The target was a bacterial MaoC-like domain-containing protein: MSLNASDLKEGTTHSARLVEDLKRTQIVQYAGSSGDYNPIHTDELFATQAAGYPGVFAHGMLTMGMTGKMLTDYVGDGRLTKFGVRFTNQVWPGDDLDSTATFENMEDVDGETLANFEVTTINQDGAVVLKGYAQARVD

The starting binder was an antibody Fv: VH: QVQLLESGAVLARPGTSVKISCKASGFTFTEYILHWVKQRPGQGLEWIGGNLALLGKTMYDPKFQGRVTITADTSTSTVFMELSSLRSEDTAVYYCARGLRRRFAYWGQGTLVTVSS VL: DIQMTQSPSSLSASVGDRVTITCKASQDISDFLSWYQQKPEKAPKSLIYYADRLADGVPSRFSGSGSGTDYTLTISSLQPEDFATYYCLQQKSRPYTFGGGTKVEIK

Computed backbone of the complex, before any changes:
């Protein structure tokens, strides 16, 4: 369950569906597991009436966590050495999310081959909700 | 200031091809699906397909696949629709649209394509 | 493919009337239903999304309701500018499909 350097060339991509019809309860479950109880994510009345949002939305870190699961499924457990993101749009209840890792290049560091990827997560409208990079050991 | 500006009306003969365009501004072109929607005179709306330039991904309603080609030019922020082997039932207004939160929030003005002998 | 059955196909109403338009999906669409208004020779305009959320700038006399397969657009007190054709759209799954439309005419 590991990615081989011989399978990676310029333009190689890996994509996965992260979630269909993201539920408010998934957001609440993440609030519990993360300890981030900000009511903009969990309380519709607060989000709309006090904070001025159209409704509750997902923690950015929930989206990052789902994207990270795609990456670890792709490269293998314990192989991901860097993962950094910027959140570019809110993720709403009802969204479908898809994530893509695009191979960019490799580097050799201390006898290890490290593959570098561009990472993008989009919603059903094609809007980018997360953009970043990943690095992983490959065989 | 999202804007979608479509190309002008086209008169075409049956059996030929037409390519129409939709120039986008006011948003990052590559990071949204641009859709095409057909409306025959006096009829309802039909989704044709769309393009997501960021990923080079194109999607179609199967009813149109084979005769419709949707492409994009990122240097001009323009999505295209080419319809081949034109028939009389292809006479319609063709709209481009951009989605937002599961709705077509932005629409072009429409391009009339008329197919006549 | 998800079929959208919209009814009625047309109706006549007077200013001030309450108008209801329905869309029925052939399968559950999880409230991924939007409503559009179209006036002659104009592009459609978004009214409602997620079945019951008003788009920006849409008057509060418009409302949406429903769930699962059955959805309704309501205009609580019809105004002269509301005479138009109305369409629903499902975006649960591709291909995205519109209802057949409802033409609202002045009586």
């Amino acid at each position: 369950m590991s990615l081989n350097a011989s399978d990676l060339k310029e333009g190689t991509t890996h994509s996965a569906r992260l979630v269909e019809d993201l539920k408010r309860t998934q957001i609440v479950q993440y609030a519990g597991s993360s300890g981030d109880y900000n009511p903009i994510h969990t309380d519709e009345l607060f989000a709309t009436q006090a904070a001025g949002y159209p409704g509750v939305f997902a923690h950015g870190m929930l989206t990052m966590g789902m994207t990270g699961k795609m990456l670890t499924d792709y490269v293998g457990d314990g192989r991901l050495t860097k993962f950094g993101v910027r959140f570019t749009n809110q993720v709403w209840p009802g969204d479908d999310l898809d994530s893509t890792a695009t191979f960019e290049n490799m580097e050799d560091v201390d006898g290890e081959t490290l593959a570098n990827f561009e990472v993008t997560t989009i919603n059903q409208d094609g809007a980018v909700v997360l953009k970043g990079y990943a690095q992983a050991r490959v065989d | 200031q999202v804007q979608l500006l479509e190309s002008g009306a086209v008169l075409a003969r049956p059996g030929t091809s037409v390519k129409i365009s939709c120039k986008a501004s006011g948003f990052t072109f590559t990071e949204y699906i641009l859709h095409w929607v057909k409306q025959r005179p006096g009829q309802g709306l039909e989704w044709i397909g769309g393009n997501l330039a960021l990923l080079g991904k194109t999607m179609y309603d199967p009813k149109f696949q084979g005769r419709v080609t949707i492409t994009a030019d990122t240097s001009t922020s323009t999505v295209f629709m080419e319809l081949s082997s034109l028939r009389s039932e292809d006479t319609a207004v063709y709209y481009c649209a951009r989605g937002l939160r599961r709705r077509f929030a932005y629409w072009g003005q429409g391009t009339l394509v008329t197919v006549s002998s | 493919d998800i079929q959208m059955t919209q009814s009625p196909s047309s109706l006549s109403a007077s200013v001030g009337d309450r108008v209801t338009i329905t869309c029925k999906a052939s399968q559950d669409i999880s409230d991924f239903l939007s409503w559009y208004q179209q006036k002659p020779e104009k592009a459609p305009k978004s009214l409602i999304y997620y079945a019951d959320r008003l788009a920006d700038g849409v008057p509060s006399r418009f409302s949406g309701s429903g769930s699962g397969t059955d959805y309704t657009l309501t205009i609580s007190s019809l105004q002269p500018e509301d005479f138009a054709t109305y369409y629903c759209l499902q975006q649960k799954s591709r291909p995205y499909t519109f209802g057949g439309g409802t033409k609202v005419e002045i009586k």

The site was mostly loops, notably target W92 to D95 and Q124 to V128, bordered by strand residues such as D96, T100, I122 and K131. Numbering ran sequentially along each chain, not by an antibody scheme.

None of these binders was made or assayed, so every structure and binding effect is a prediction. Each mutant was built on and compared with the parent, the best design up to that point.

## Mutant 1

Heavy-chain Y32F and L52P changed residues that rested on target A127 and G126, respectively. The mutant was far inferior by the score. The pose shifted, F32 had no lasting contact, P52 only grazed the loop, and heavy-chain E31 lost its contacts, including a salt bridge to target K131. Either mutation could have unseated the binder.

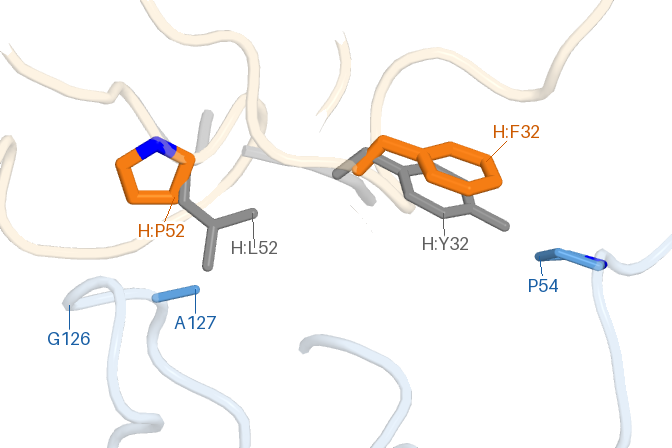
Heavy-chain Y32F and L52P near target G126 and A127, with old side chains gray, new ones orange and target residues blue. Only one of the repeated predictions is pictured each time, with dashes for its possible hydrogen bonds; the discussion ignores those that don't recur across predictions.

## Mutant 2

Heavy-chain L52R replaced the leucine on target G126, while R101M replaced an arginine that lay against target W92 and hydrogen-bonded through its backbone to D125. By the score, the pair was far inferior. No reliable pose emerged. Burying a charge at 52 or losing the arginine–tryptophan pairing may have been costly.

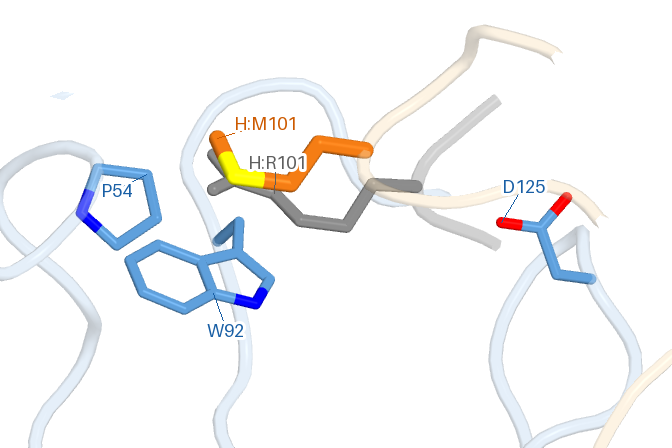
Heavy-chain R101M with target P54, W92 and D125.

## Mutant 3

Heavy-chain I33H, G99Y and R102H came with light-chain R94Y. I33 had a backbone hydrogen bond to target D125 and touched G126. R102 formed a salt bridge with target D96, hydrogen-bonded to G94 and D125, and leaned on Q124. Heavy-chain G99 and light-chain R94 only brushed the target.

This combination proved far inferior by the score and could not be placed with confidence. A shorter, mostly neutral histidine probably could not replace R102, though the other mutations may have contributed.

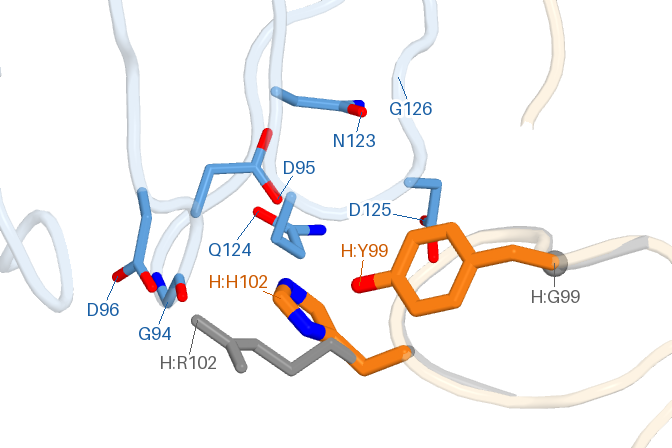
Heavy-chain R102H and G99Y with target G94, D96, Q124 and D125.

## Mutant 4

Heavy-chain Y32Q removed the ring on target A127, and R102S removed the salt-bridge partner of target D96. The score rated the mutant far inferior to the parent. Its pose was uncertain. Serine has neither arginine's reach nor its charge, a plausible cause that was not tested alone.

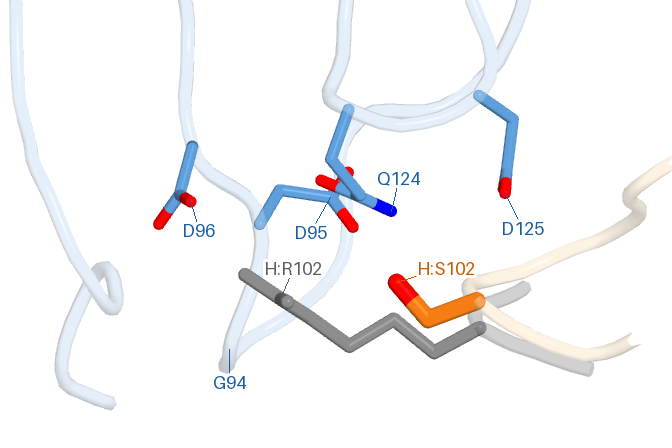
Heavy-chain R102S with target G94, D96 and D125.

## Mutant 5

Heavy-chain Y32R again changed the residue on target A127, and L100D changed one that skimmed target D125. The mutant was superior by the score and became the parent.

R32 still lay on A127, and D100 remained peripheral. Heavy-chain R101 gained contact with target P54 and light-chain Y50 hydrogen-bonded to target D95, while heavy-chain E31 lost its backbone bond to A127. The benefit may have been indirect and could not be credited to either mutation.

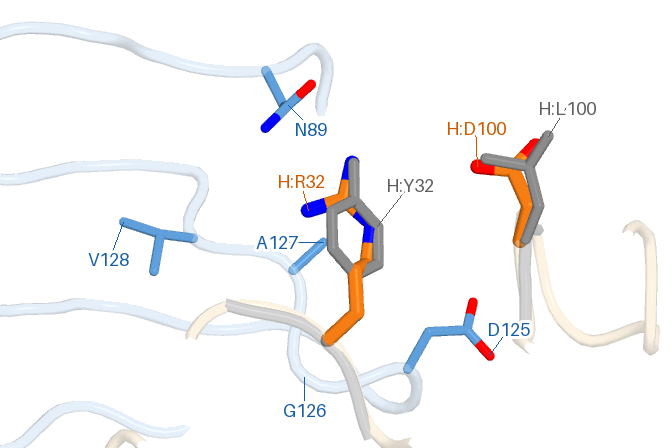
Heavy-chain Y32R and L100D with target D125, A127 and V128.

## Mutant 6

Light-chain F32H altered a ring that sat against target D21 and G94. Superior by the score, this mutant was carried forward.

H32 kept the G94 contact and hydrogen-bonded to D21. Light-chain Y50 traded its bond to target D95 for packing on P93 and G94, and light-chain R53 bridged to target E44. Histidine probably suited the spot because it offered the carboxylate a polar partner while remaining a compact ring.

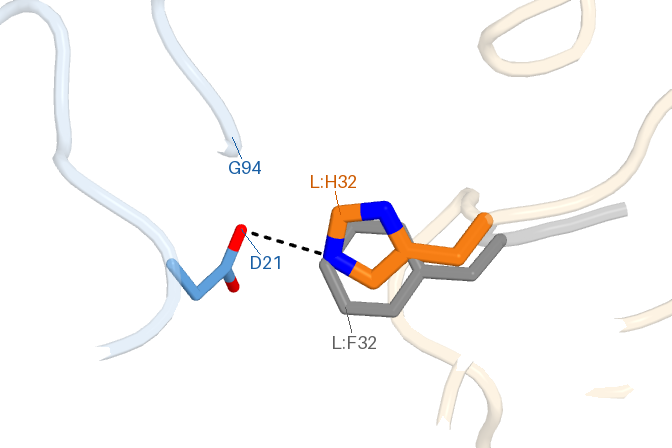
Light-chain F32H with target D21 and G94.

## Mutant 7

Heavy-chain L52V shortened the side chain covering target G126. The result was far inferior by the score.

V52 left G126 and only grazed target I122. The salt bridge from heavy-chain E31 to target K131 disappeared, as did the packing of light-chain Y50. Glycine exposes its backbone to close contact, and leucine's length and shape apparently fitted that surface.

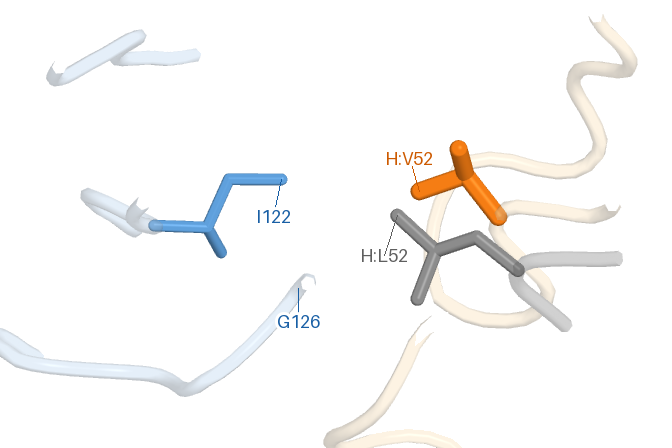
Heavy-chain L52V with target I122 and G126.

## Mutant 8

Heavy-chain R32I changed the residue on target A127, and R101Y the one spanning target P54 and W92. By the score, this mutant was inferior.

I32 touched both A127 and D125. Y101 kept W92 and the backbone bond to D125 but lost P54. Light-chain Y50 left target P93, and light-chain R53 lost its salt bridge. Local packing largely survived, so removing two positive charges near an acidic surface may have mattered.

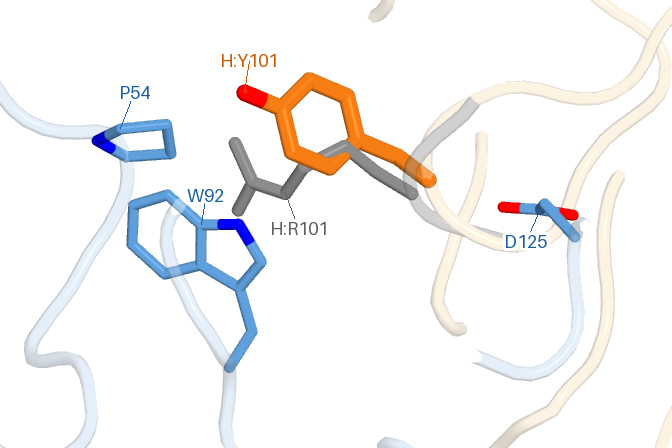
Heavy-chain R101Y with target P54, W92 and D125.

## Mutant 9

Heavy-chain R32K, L52M and D100Y were combined with light-chain Y49L. The first two positions rested on target A127 and G126, while the others brushed D125 and P54. The score placed the mutant far inferior to its parent.

K32 and M52 kept their partners, Y100 made only glancing contacts, and L49 had no stable one. Heavy-chain R101 lost target P54, and light-chain Y50 lost P93. These modest changes did not explain so large a drop.

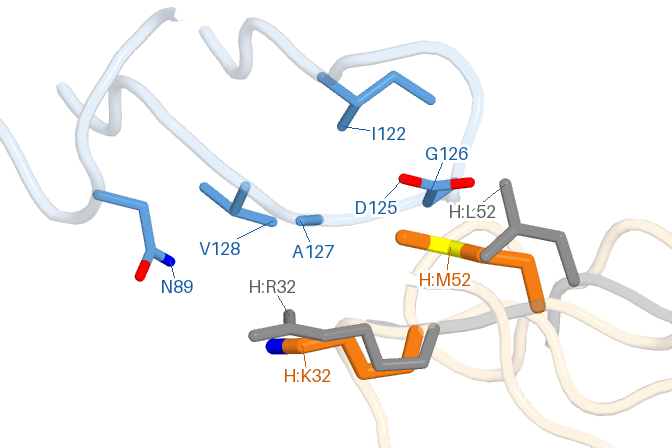
Heavy-chain R32K and L52M with target I122, G126 and A127.

## Mutant 10

Heavy-chain R32G, G99K and R102K came with light-chain S30L. R32 lay on target A127 and R102 engaged G94, D96, Q124 and D125, whereas G99 and S30 barely reached D125 and D21. The mutant was far inferior by the score, with no dependable pose. Lysine kept the charge at 102 but lacked arginine's forked hydrogen-bonding group, one possible cause among four mutations.

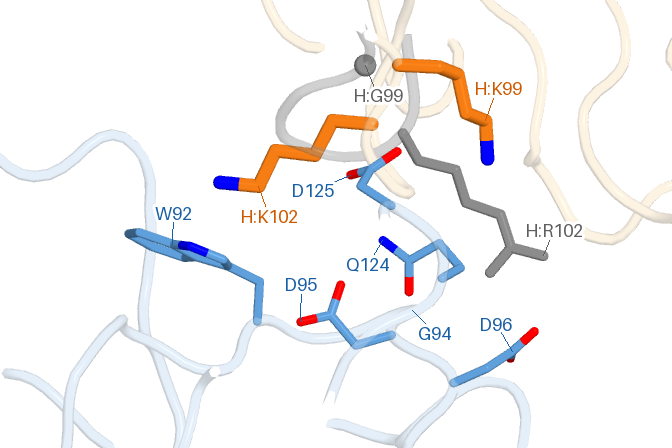
Heavy-chain R102K and G99K with target G94, D96 and D125.

## Mutant 11

Heavy-chain L52Q, D100Y and R101V were joined by light-chain H32Y. L52 covered target G126, D100 skimmed D125, R101 lay on P54 and W92, and H32 bonded to D21. Together they were far inferior by the score. No trustworthy pose was found, perhaps because several separate contacts were disturbed at once.

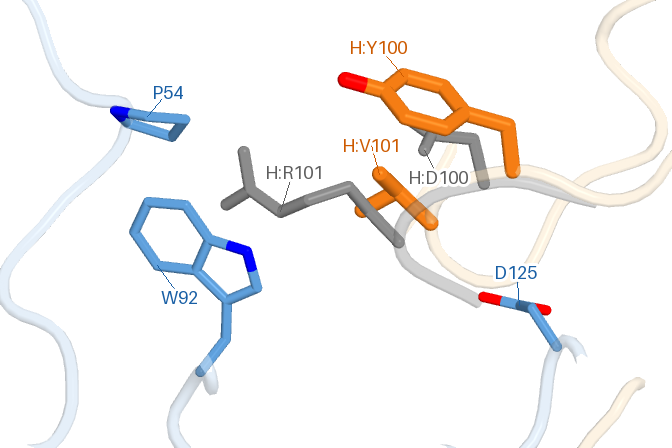
Heavy-chain R101V and D100Y with target P54, W92 and D125.

## Mutant 12

Heavy-chain E31L replaced a glutamate that touched target V128 and paired with K131, while R32K changed its neighbor on A127. By the score, the mutant was far inferior, and its placement was unresolved. Leucine cannot form the salt bridge, a likely cost, although R32K could have shared responsibility.

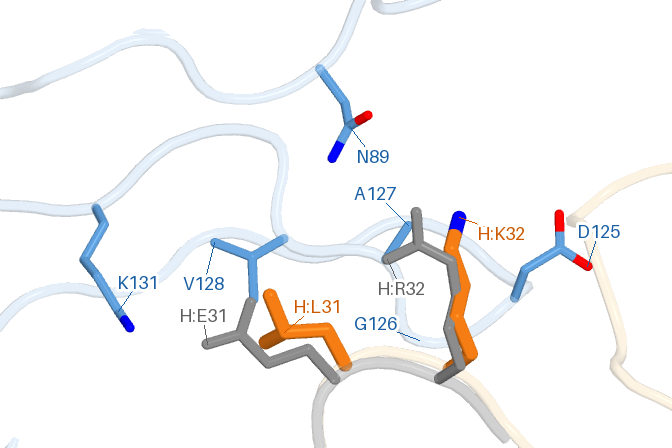
Heavy-chain E31L and R32K with target A127, V128 and K131.

## Mutant 13

Heavy-chain D100I changed a residue at the fringe of target D125. This mutant was inferior by the score. I100 stayed just as peripheral, and light-chain Y50 lost target P93. Direct contacts offered little explanation; aspartate may have supported the shape of the binder's own loop.

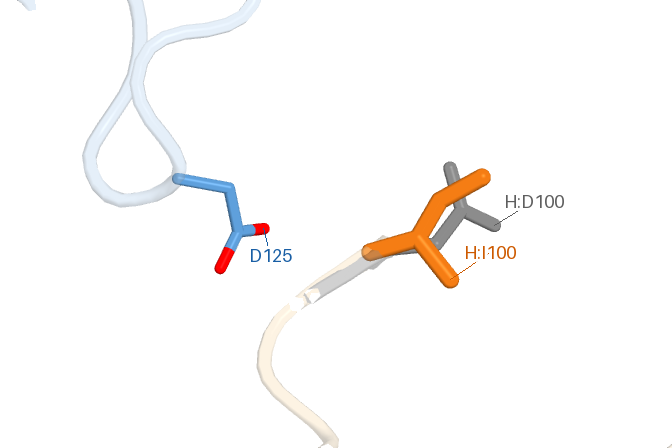
Heavy-chain D100I with target D125.

## Mutant 14

Heavy-chain L55Y and G56D came with light-chain R53I and Q91A. In the parent, L55 only grazed target T100 and I122, and R53 paired with target E44 but sat near the like-charged R24. G56 and Q91 had no persistent contacts. The score ranked this mutant superior, and all four mutations were kept.

Y55 hydrogen-bonded to T100 and packed against I122. I53 merely brushed target P54, giving up both the salt bridge and the repulsion. D56 and A91 made no steady contact, and heavy-chain R101 lost P54. Tyrosine's reach and relief from R24 were plausible contributors, but neither was isolated.

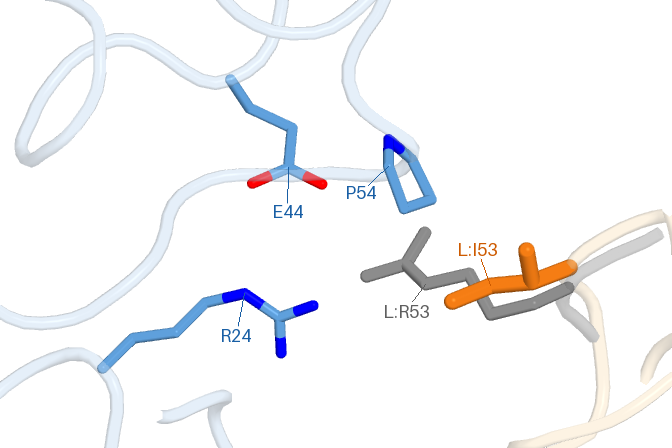
Light-chain R53I with target R24, E44 and P54.

## Mutant 15

Light-chain H32N replaced the ring that bonded to target D21 and lay on G94. The mutant was inferior by the score. N32 held neither contact, and light-chain Y50 lost target P93. Polarity alone seemed insufficient without histidine's reach and flat face.

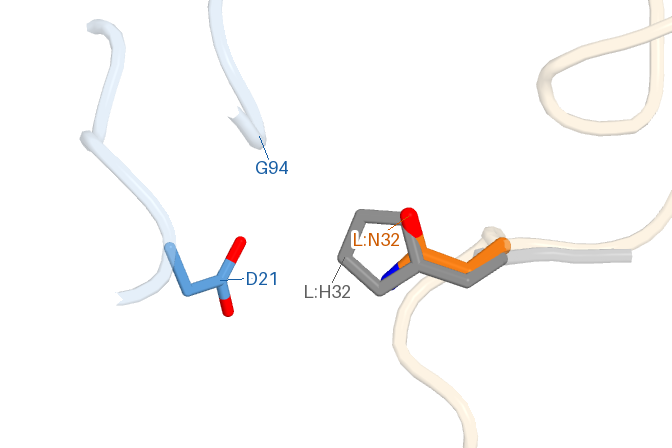
Light-chain H32N with target D21 and G94.

## What the predictions favored

Mutant 14 was the best design, far superior to the start by the score and with a confidently modelled interface. It carried heavy-chain Y32R, L55Y, G56D and L100D, and light-chain F32H, R53I and Q91A.

Its sequence was: VH: QVQLLESGAVLARPGTSVKISCKASGFTFTERILHWVKQRPGQGLEWIGGNLALYDKTMYDPKFQGRVTITADTSTSTVFMELSSLRSEDTAVYYCARGDRRRFAYWGQGTLVTVSS VL: DIQMTQSPSSLSASVGDRVTITCKASQDISDHLSWYQQKPEKAPKSLIYYADILADGVPSRFSGSGSGTDYTLTISSLQPEDFATYYCLQAKSRPYTFGGGTKVEIK

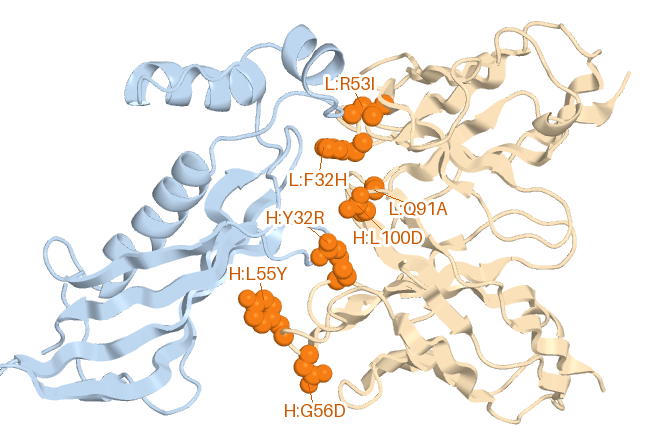
The final complex, with the target pale blue, the binder pale orange and changed side chains as orange spheres.

The predictions favored a grip centered on target D125, held by backbone hydrogen bonds from heavy-chain I33, R101 and R102. Around it, the heavy chain supplied arginines at 102 for target D96 and at 101 for W92, an acid at 31 for K131, and arginine at 32 over A127. It also placed leucine at 52 on G126 and tyrosine at 55 against T100 and I122. The light chain supplied a small polar ring at 32 for target D21, with Y50 on P93 and G94.

Single mutations argued against valine at heavy-chain 52, isoleucine at heavy-chain 100, and phenylalanine or asparagine at light-chain 32. Replacing heavy-chain E31, I33, R101 or R102 was also disfavored, though those positions were only changed in combinations.